Fitting a nanobody to a MoaD/ThiS family protein

A protein surface that mixes oily side chains, charges and exposed backbone poses a chemical problem: a binder has to cover the nonpolar parts while replacing the hydrogen bonds that polar groups lose when water leaves. Here that surface belongs to a MoaD/ThiS family protein from a Deltaproteobacteria bacterium, and the binder is a nanobody. All structures and effects on binding come from computed models of the complex, with nothing measured.

Target sequence: MAIKIKALQPLSEKIGGNKLEMDWSGGTLGDLLSSLIKKNGPELEKELTGEDGSFAYLVSINGKVKRDISAPIQDGDEIFFFTPLGGG

Starting nanobody: QVQLQESGGGLVQSGGSLRLSCAASRNTSDINAFGWYRQAPGNQRELVASIVMDVILRYVDSVKGRFTISRDIAENTVYLQMNSLNPEDTAVYYCKGIDQGLYENYHYWGKGTQVTVSS

The two are predicted to dock like this:
């Protein structure tokens, strides 16, 4: 079971590429972020937080923007991290 | 719009514990960042702890190991567990929420709750 993760620079440099495939055993958007941070360490954690304390990225799941951290992520889902102005 | 209301403050002896609650006026599963701030008289408001996407936790150095931020999405409530309190922790504590928008973020503040730690 797997998901696809897409990102642009600078985030893509922190997660290991702009298109990734990741094994997925089920969970939420929050669980995905926890897994990514565990894999990639504190530099990713820093990248994901803005200076105002916000989450620095918008997330889409299969092309639909999801703001709910409890949003389910399922086998075959495509997750895209982006910013409102096309880059972070 | 969301309204935030803090509770759980009060007077406590040095070494004691308090648990602050920040209740939201609506379901907040779409609000992805919360923080606790504090302000002592004559000082600027400072970050104490924050929780982003339920998984990224930050603390100011002076409270690490003593304070724990947590969030219960089902109850629409954010908590600050404060252990081993000392008089330097005396302040008004404020809850902050950040609602991420497509173009700009929206910031919400509670009205604060007083915490007083006596010697």
């Amino acid at each position: 079971m797997a998901i696809k993760i897409k990102a642009l620079q600078p985030l893509s440099e922190k997660i290991g590429g702009n298109k990734l495939e990741m094994d997925w055993s089920g969970g939420t958007l929050g669980d995905l972020l926890s897994s990514l941070i565990k894999k990639n360490g504190p530099e990713l954690e820093k990248e994901l937080t803005g200076e105002d304390g916000s989450f620095a990225y918008l997330v889409s799941i299969n092309g639909k923007v999801k703001r709910d951290i409890s949003a389910p992520i399922q086998d075959g889902d495509e997750i895209f991290f982006f910013t409102p102005l096309g880059g972070g | 719009q969301v309204q935030l209301q803090e509770s759980g403050g009060g007077l406590v002896q040095s070494g004691g514990s308090l648990r602050l609650s920040c209740a939201a006026s609506r379901n907040t599963s779409d609000i992805n960042a919360f923080g606790w701030y504090r302000q002592a008289p004559g000082n600027q408001r400072e970050l104490v702890a924050s929780i982003v996407m339920d998984v990224i936790l930050r603390y100011v150095d002076s409270v690490k190991g003593r304070f724990t931020i947590s969030r219960d999405i089902a109850e629409n409530t954010v908590y600050l567990q404060m252990n081993s309190l000392n008089p330097e922790d005396t302040a008004v504590y404020y809850c902050k929420g950040i609602d991420q928008g497509l173009y700009e973020n929206y910031h919400y503040w509670g009205k604060g709750t007083q915490v007083t730690v006596s010697s």

Numbering runs sequentially along each chain, without an antibody scheme. Residues belong to the binder unless marked as the target's. Each candidate is made from the incumbent, the best design so far, and its mutations carry forward only if it improves on that design.

Q: What does Q100F do in the CDR3 loop?

A: It is expected to hurt badly. Q100 hydrogen-bonds to the backbone of target F55 and Y57 and rests against target L58. With phenylalanine, the complex cannot be modelled reliably, probably because a ring cannot replace the amide's hydrogen bonds.

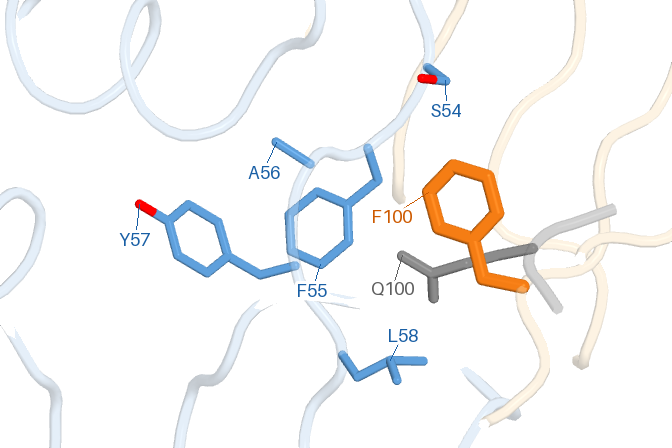
Q100F beside target F55, Y57 and L58, with the old side chain gray, the new one orange and target residues blue. Throughout, dashed lines are the polar contacts of just the one model drawn; the description keeps to bonds found in a majority of the models.

Q: How does I56V fare in CDR2?

A: It is a predicted loss. Isoleucine lies against target I37, E45, L48 and T49, whereas the shorter valine keeps only target E45. New contacts from A33 and Y103 apparently do not make up for underfilling this largely nonpolar patch.

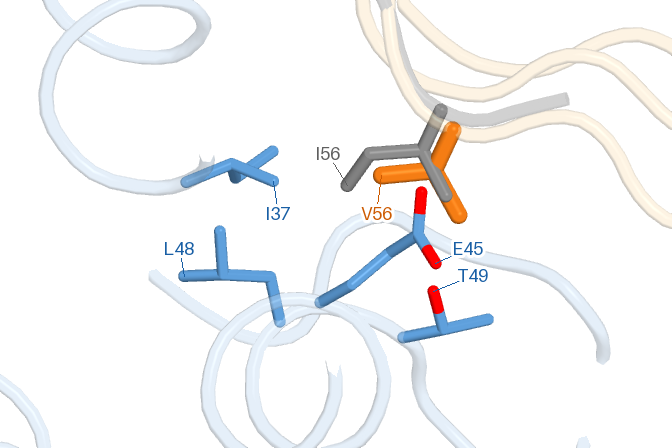
I56V with target I37, E45, L48 and T49.

Q: What about S29P/G101K, in CDR1 and CDR3?

A: Predicted binding is about the same. Proline gives up serine's hydrogen bond to target D68 and its backbone bond with target I69, while lysine only grazes target L58 and P84. The serine's bonds seem dispensable, or else are offset, perhaps by Y103 meeting target L85.

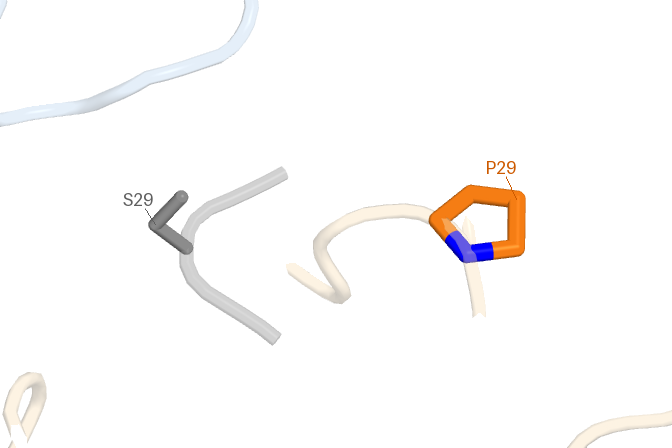
S29P, with the old binder laid onto the new pose.

Q: What happens with S29Y?

A: No real change is expected. Tyrosine leans on target D68 in place of serine's hydrogen bonds, which suggests that this position has room for a much larger side chain.

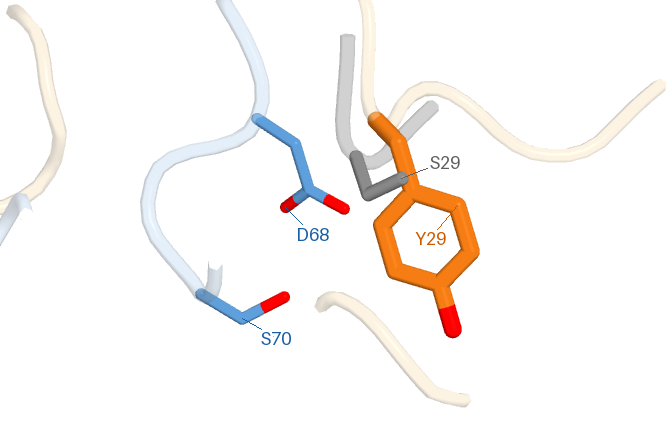
S29Y with target D68 and S70.

Q: And A33I, further along CDR1?

A: The predicted loss is large. Alanine sits just within reach of target G53, S54 and F55, and the isoleucine candidate finds no dependable placement. The gap is probably too narrow for a bulky, branched side chain.

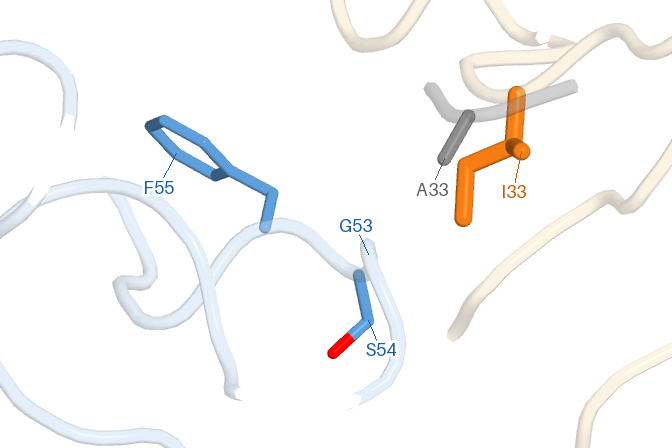
A33I with target G53, S54 and F55.

Q: How does S29T compare with the incumbent?

A: The prediction is a tie. Threonine keeps a hydroxyl, yet it touches target D68 without reproducing serine's hydrogen bonds. Again, those bonds appear to matter little.

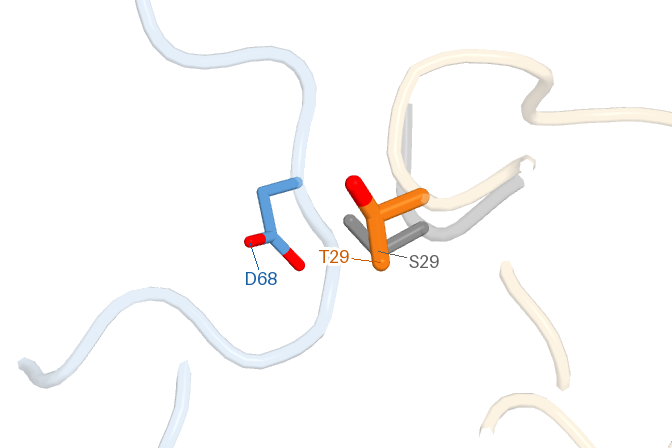
S29T with target D68.

Q: What is the effect of V52T in CDR2?

A: It is expected to help, and this candidate becomes the incumbent. Threonine has nearly the shape of valine and stays against target T49 and F55, but adds a hydrogen bond to the backbone of target G53, a likely source of the gain. Elsewhere, framework L47 meets target D52 and R58 bonds to the backbone of target G50, while N105 loses its bonds to target D52 and S54.

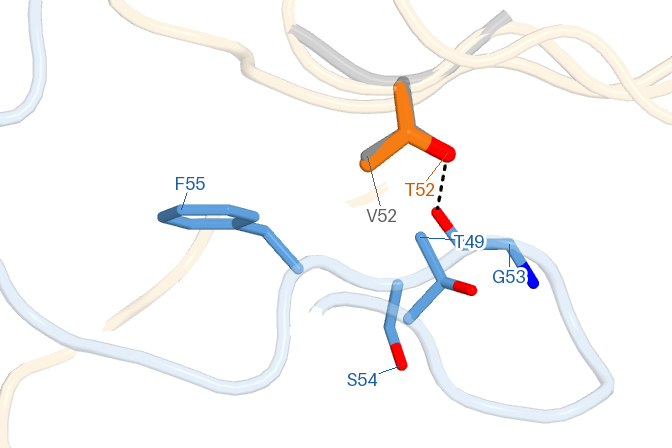
V52T with target T49, G53 and F55.

Q: What comes of D54L/L102F, in CDR2 and CDR3?

A: A heavy loss is predicted. In the incumbent, D54 rests on target I69, and L102 skims target L58, P84 and L85. Although these neighbours are nonpolar, the more hydrophobic pair yields no trustworthy complex. The contacts do not explain why, and neither mutation can be singled out.

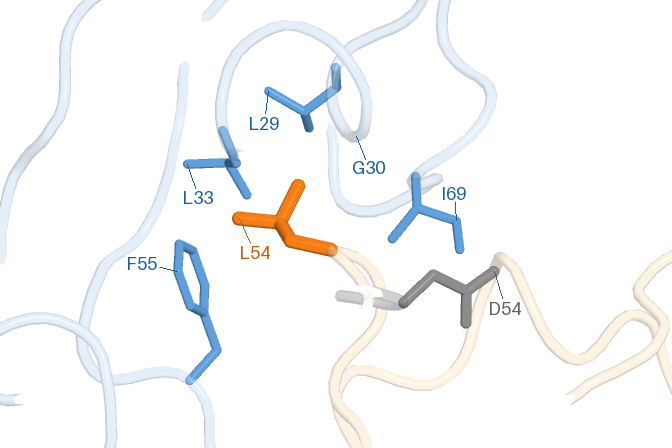
D54L, overlaid on the earlier pose, with target L29, L33, F55 and I69.

Q: How about D54E/Y103H, in the same loops?

A: This pair is also expected to hurt greatly, and its placement is uncertain. Y103 has no consistent target contact to lose, so suspicion falls on lengthening D54 beside target I69. However, position 54 is never mutated alone.

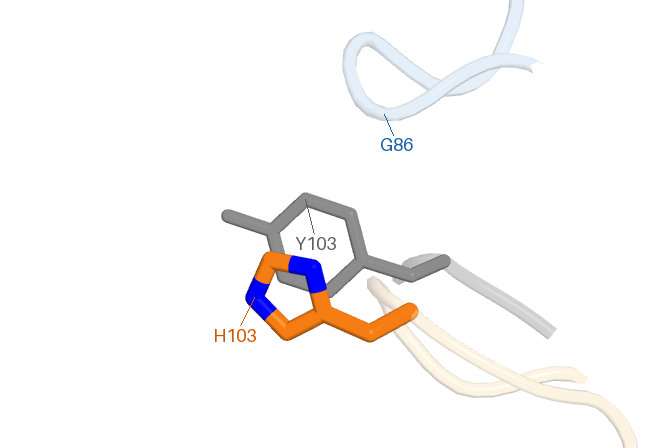
Y103H, overlaid on the earlier pose, with target G86.

Q: What does S29D do in CDR1?

A: It leaves predicted binding roughly level. Aspartate trades serine's hydrogen bonds for one to target S70, but lies against the equally negative target D68. Attraction and repulsion may cancel.

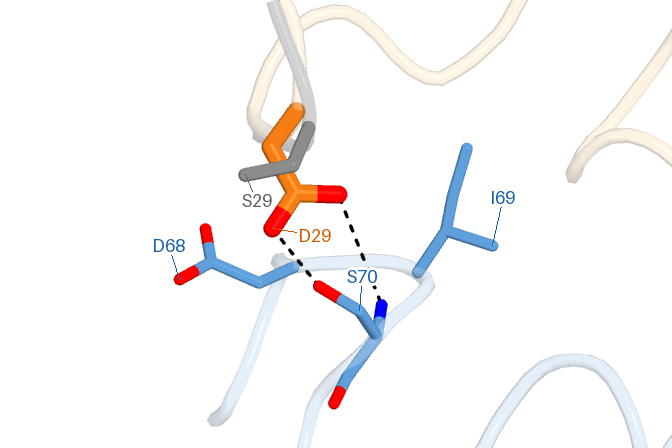
S29D with target D68, I69 and S70.

Q: What follows from D30P/G101P, a proline each in CDR1 and CDR3?

A: The result is a large predicted loss, with no reliable bound arrangement. In the incumbent, D30 only brushes target R67 and D68, and G101 brushes target L58. With so little contact at stake, proline's restricted backbone may be distorting one loop or both.

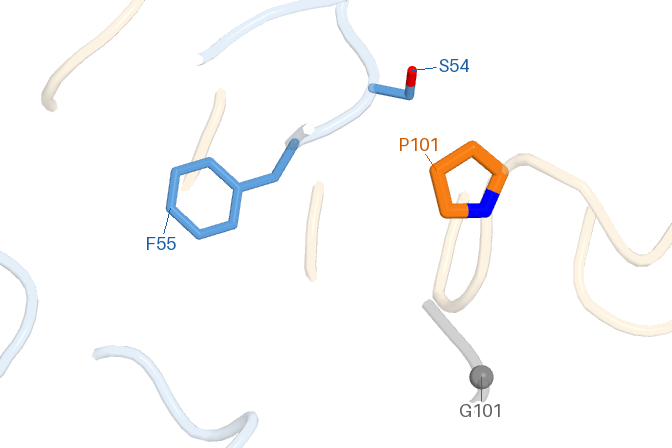
G101P, overlaid on the earlier pose, with target S54 and F55.

Q: How does I56K fare in CDR2?

A: It is expected to hurt severely, and the model no longer settles on a convincing complex. Lysine would bring a charge to where isoleucine meets target I37 and L48. Burying it probably costs more than nearby target E45 could repay.

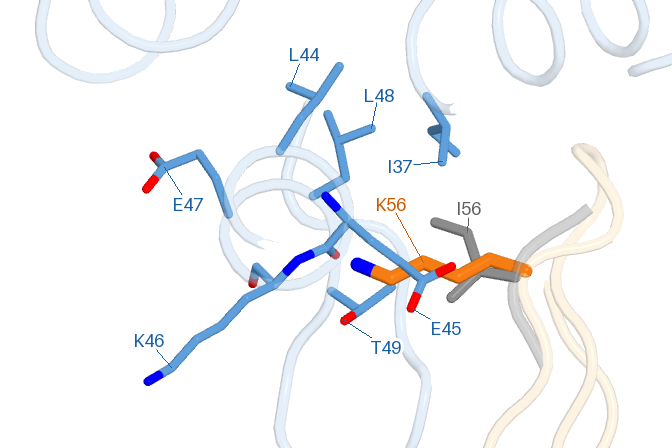
I56K, overlaid on the earlier pose, with target I37, E45, L48 and T49.

Q: What about I98S/L102S, both in CDR3?

A: Together they give a predicted loss. I98 sits against target S54, which S98 hardly reaches. S102 gains a backbone-to-backbone hydrogen bond with target F55, and contacts shift in the other loops. Lost nonpolar surface may outweigh that bond, though each mutation's share is unknown.

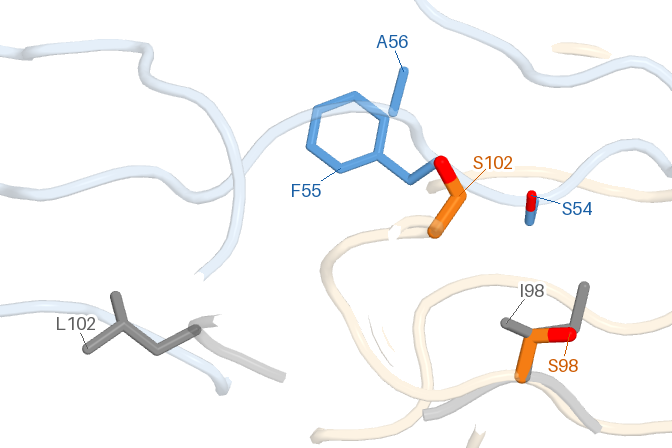
I98S/L102S with target S54, F55 and A56, the old binder laid onto the new pose.

Q: What happens with A33S/L102Y, in CDR1 and CDR3?

A: A predicted gain makes this the new incumbent. Serine stays small, unlike the earlier isoleucine, and hydrogen-bonds to the backbone of target G53. Tyrosine spreads over target L58, F82 and P84, where leucine makes only glancing contact. I98 also picks up target D52, and Y103 meets target P84. Either mutation, or both, could be responsible.

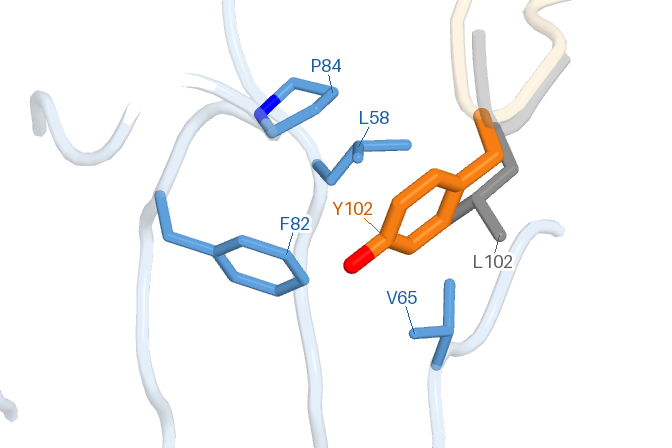
L102Y with target L58, V65, F82 and P84.

Q: What is the effect of R58S in CDR2?

A: Predicted binding falls sharply. Arginine hydrogen-bonds to target T49 and the backbone of target G50. Serine is presumably too short to span that distance, and the candidate cannot be placed with confidence.

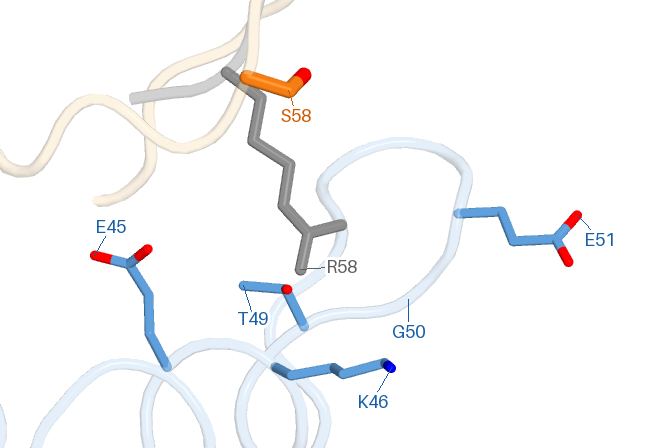
R58S, overlaid on the earlier pose, with target T49, G50 and E51.

Q: How does the CDR1 pair S29D/N32Q compare?

A: It is expected to help and takes over as incumbent. N32 scarcely reaches target F55 and I69, whereas the longer glutamine lies on target F55 and bonds to the backbone of target R67. D29 hydrogen-bonds with target I69 and S70, and the backbone of D30 bonds to target R67, although both aspartates sit near the negative target D68. Since S29D alone is neutral in an earlier incumbent, Q32 or the combination probably accounts for the gain.

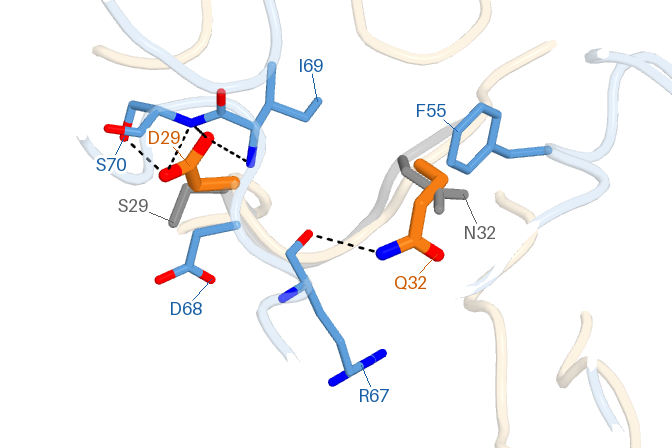
S29D/N32Q with target F55, R67, D68, I69 and S70.

Q: What does E104Y do in CDR3?

A: The prediction hardly moves. Neither glutamate nor tyrosine keeps hold of the target here, which likely explains why such different chemistry is tolerated.

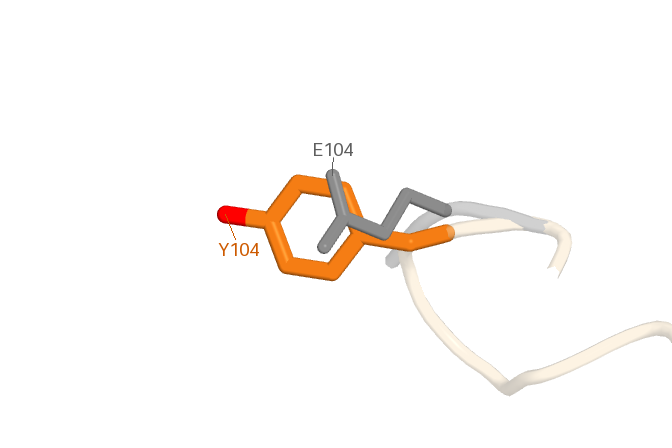
A close-up of E104Y.

Q: What if D29S/T52V restores two starting residues?

A: That is expected to hurt. S29 recovers its original hydrogen bonds but lacks aspartate's bonds to target S70. V52 still touches target T49 and F55 but cannot bond to target G53, and R58 loses its bond to target G50. This fits the earlier benefit of threonine, although position 29 may contribute too.

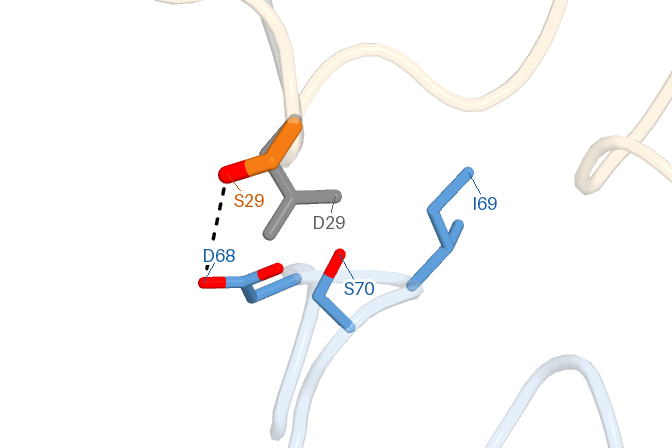
D29S with target D68, I69 and S70.

Q: How does Q32D fare in CDR1?

A: It brings a predicted loss. Aspartate still touches target F55 but drops the bond to the backbone of target R67, plausibly because it is shorter and lacks an amide donor. Nearby D30 also loses its salt bridge and backbone hydrogen bond to that arginine. New contacts from V55, Q100 and Y102 seem not to compensate.

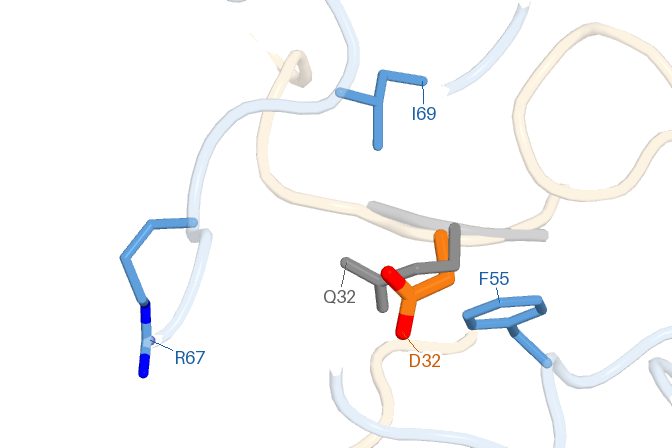
Q32D with target F55, R67 and I69.

The best design overall carries S29D/N32Q/A33S/V52T/L102Y. It is a large predicted gain over the start, and its interface is modelled with confidence.

Final sequence: QVQLQESGGGLVQSGGSLRLSCAASRNTDDIQSFGWYRQAPGNQRELVASITMDVILRYVDSVKGRFTISRDIAENTVYLQMNSLNPEDTAVYYCKGIDQGYYENYHYWGKGTQVTVSS

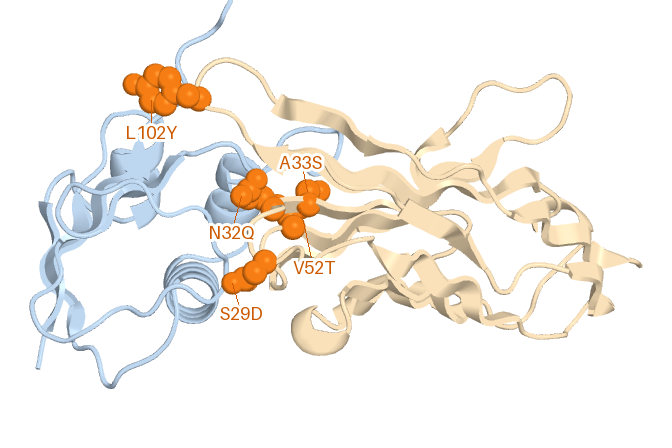
The final complex, with the target pale blue, the binder pale orange and side chains that differ from the start as orange spheres.

The predictions favor a binder that hydrogen-bonds to this target's exposed backbone with side chains of suitable reach. Small hydroxyl residues, S33 and T52, serve target G53. Glutamines reach further, Q32 to target R67 and Q100 to target F55 and Y57, and the long R58 spans the gap to target T49 and G50. The acidic D30 and D99 add salt bridges with target R67.

Around those bonds, the models favor well-filled nonpolar patches: I56 against target I37 and L48, and the unvaried M53 against target L29, L33, F55 and I69. Y102 covers target L58 and F82, though its benefit is not separated from that of S33. Position 29 tolerates varied side chains, and position 104 appears to offer little.

The predictions argue against bulk at 33, a shorter or positively charged residue at 56, a short one at 58, aspartate at 32 and a nonpolar ring at 100. On the weaker evidence of paired mutations, they also discourage replacing D54, putting prolines at 30 and 101, and trimming 98 and 102 to serine.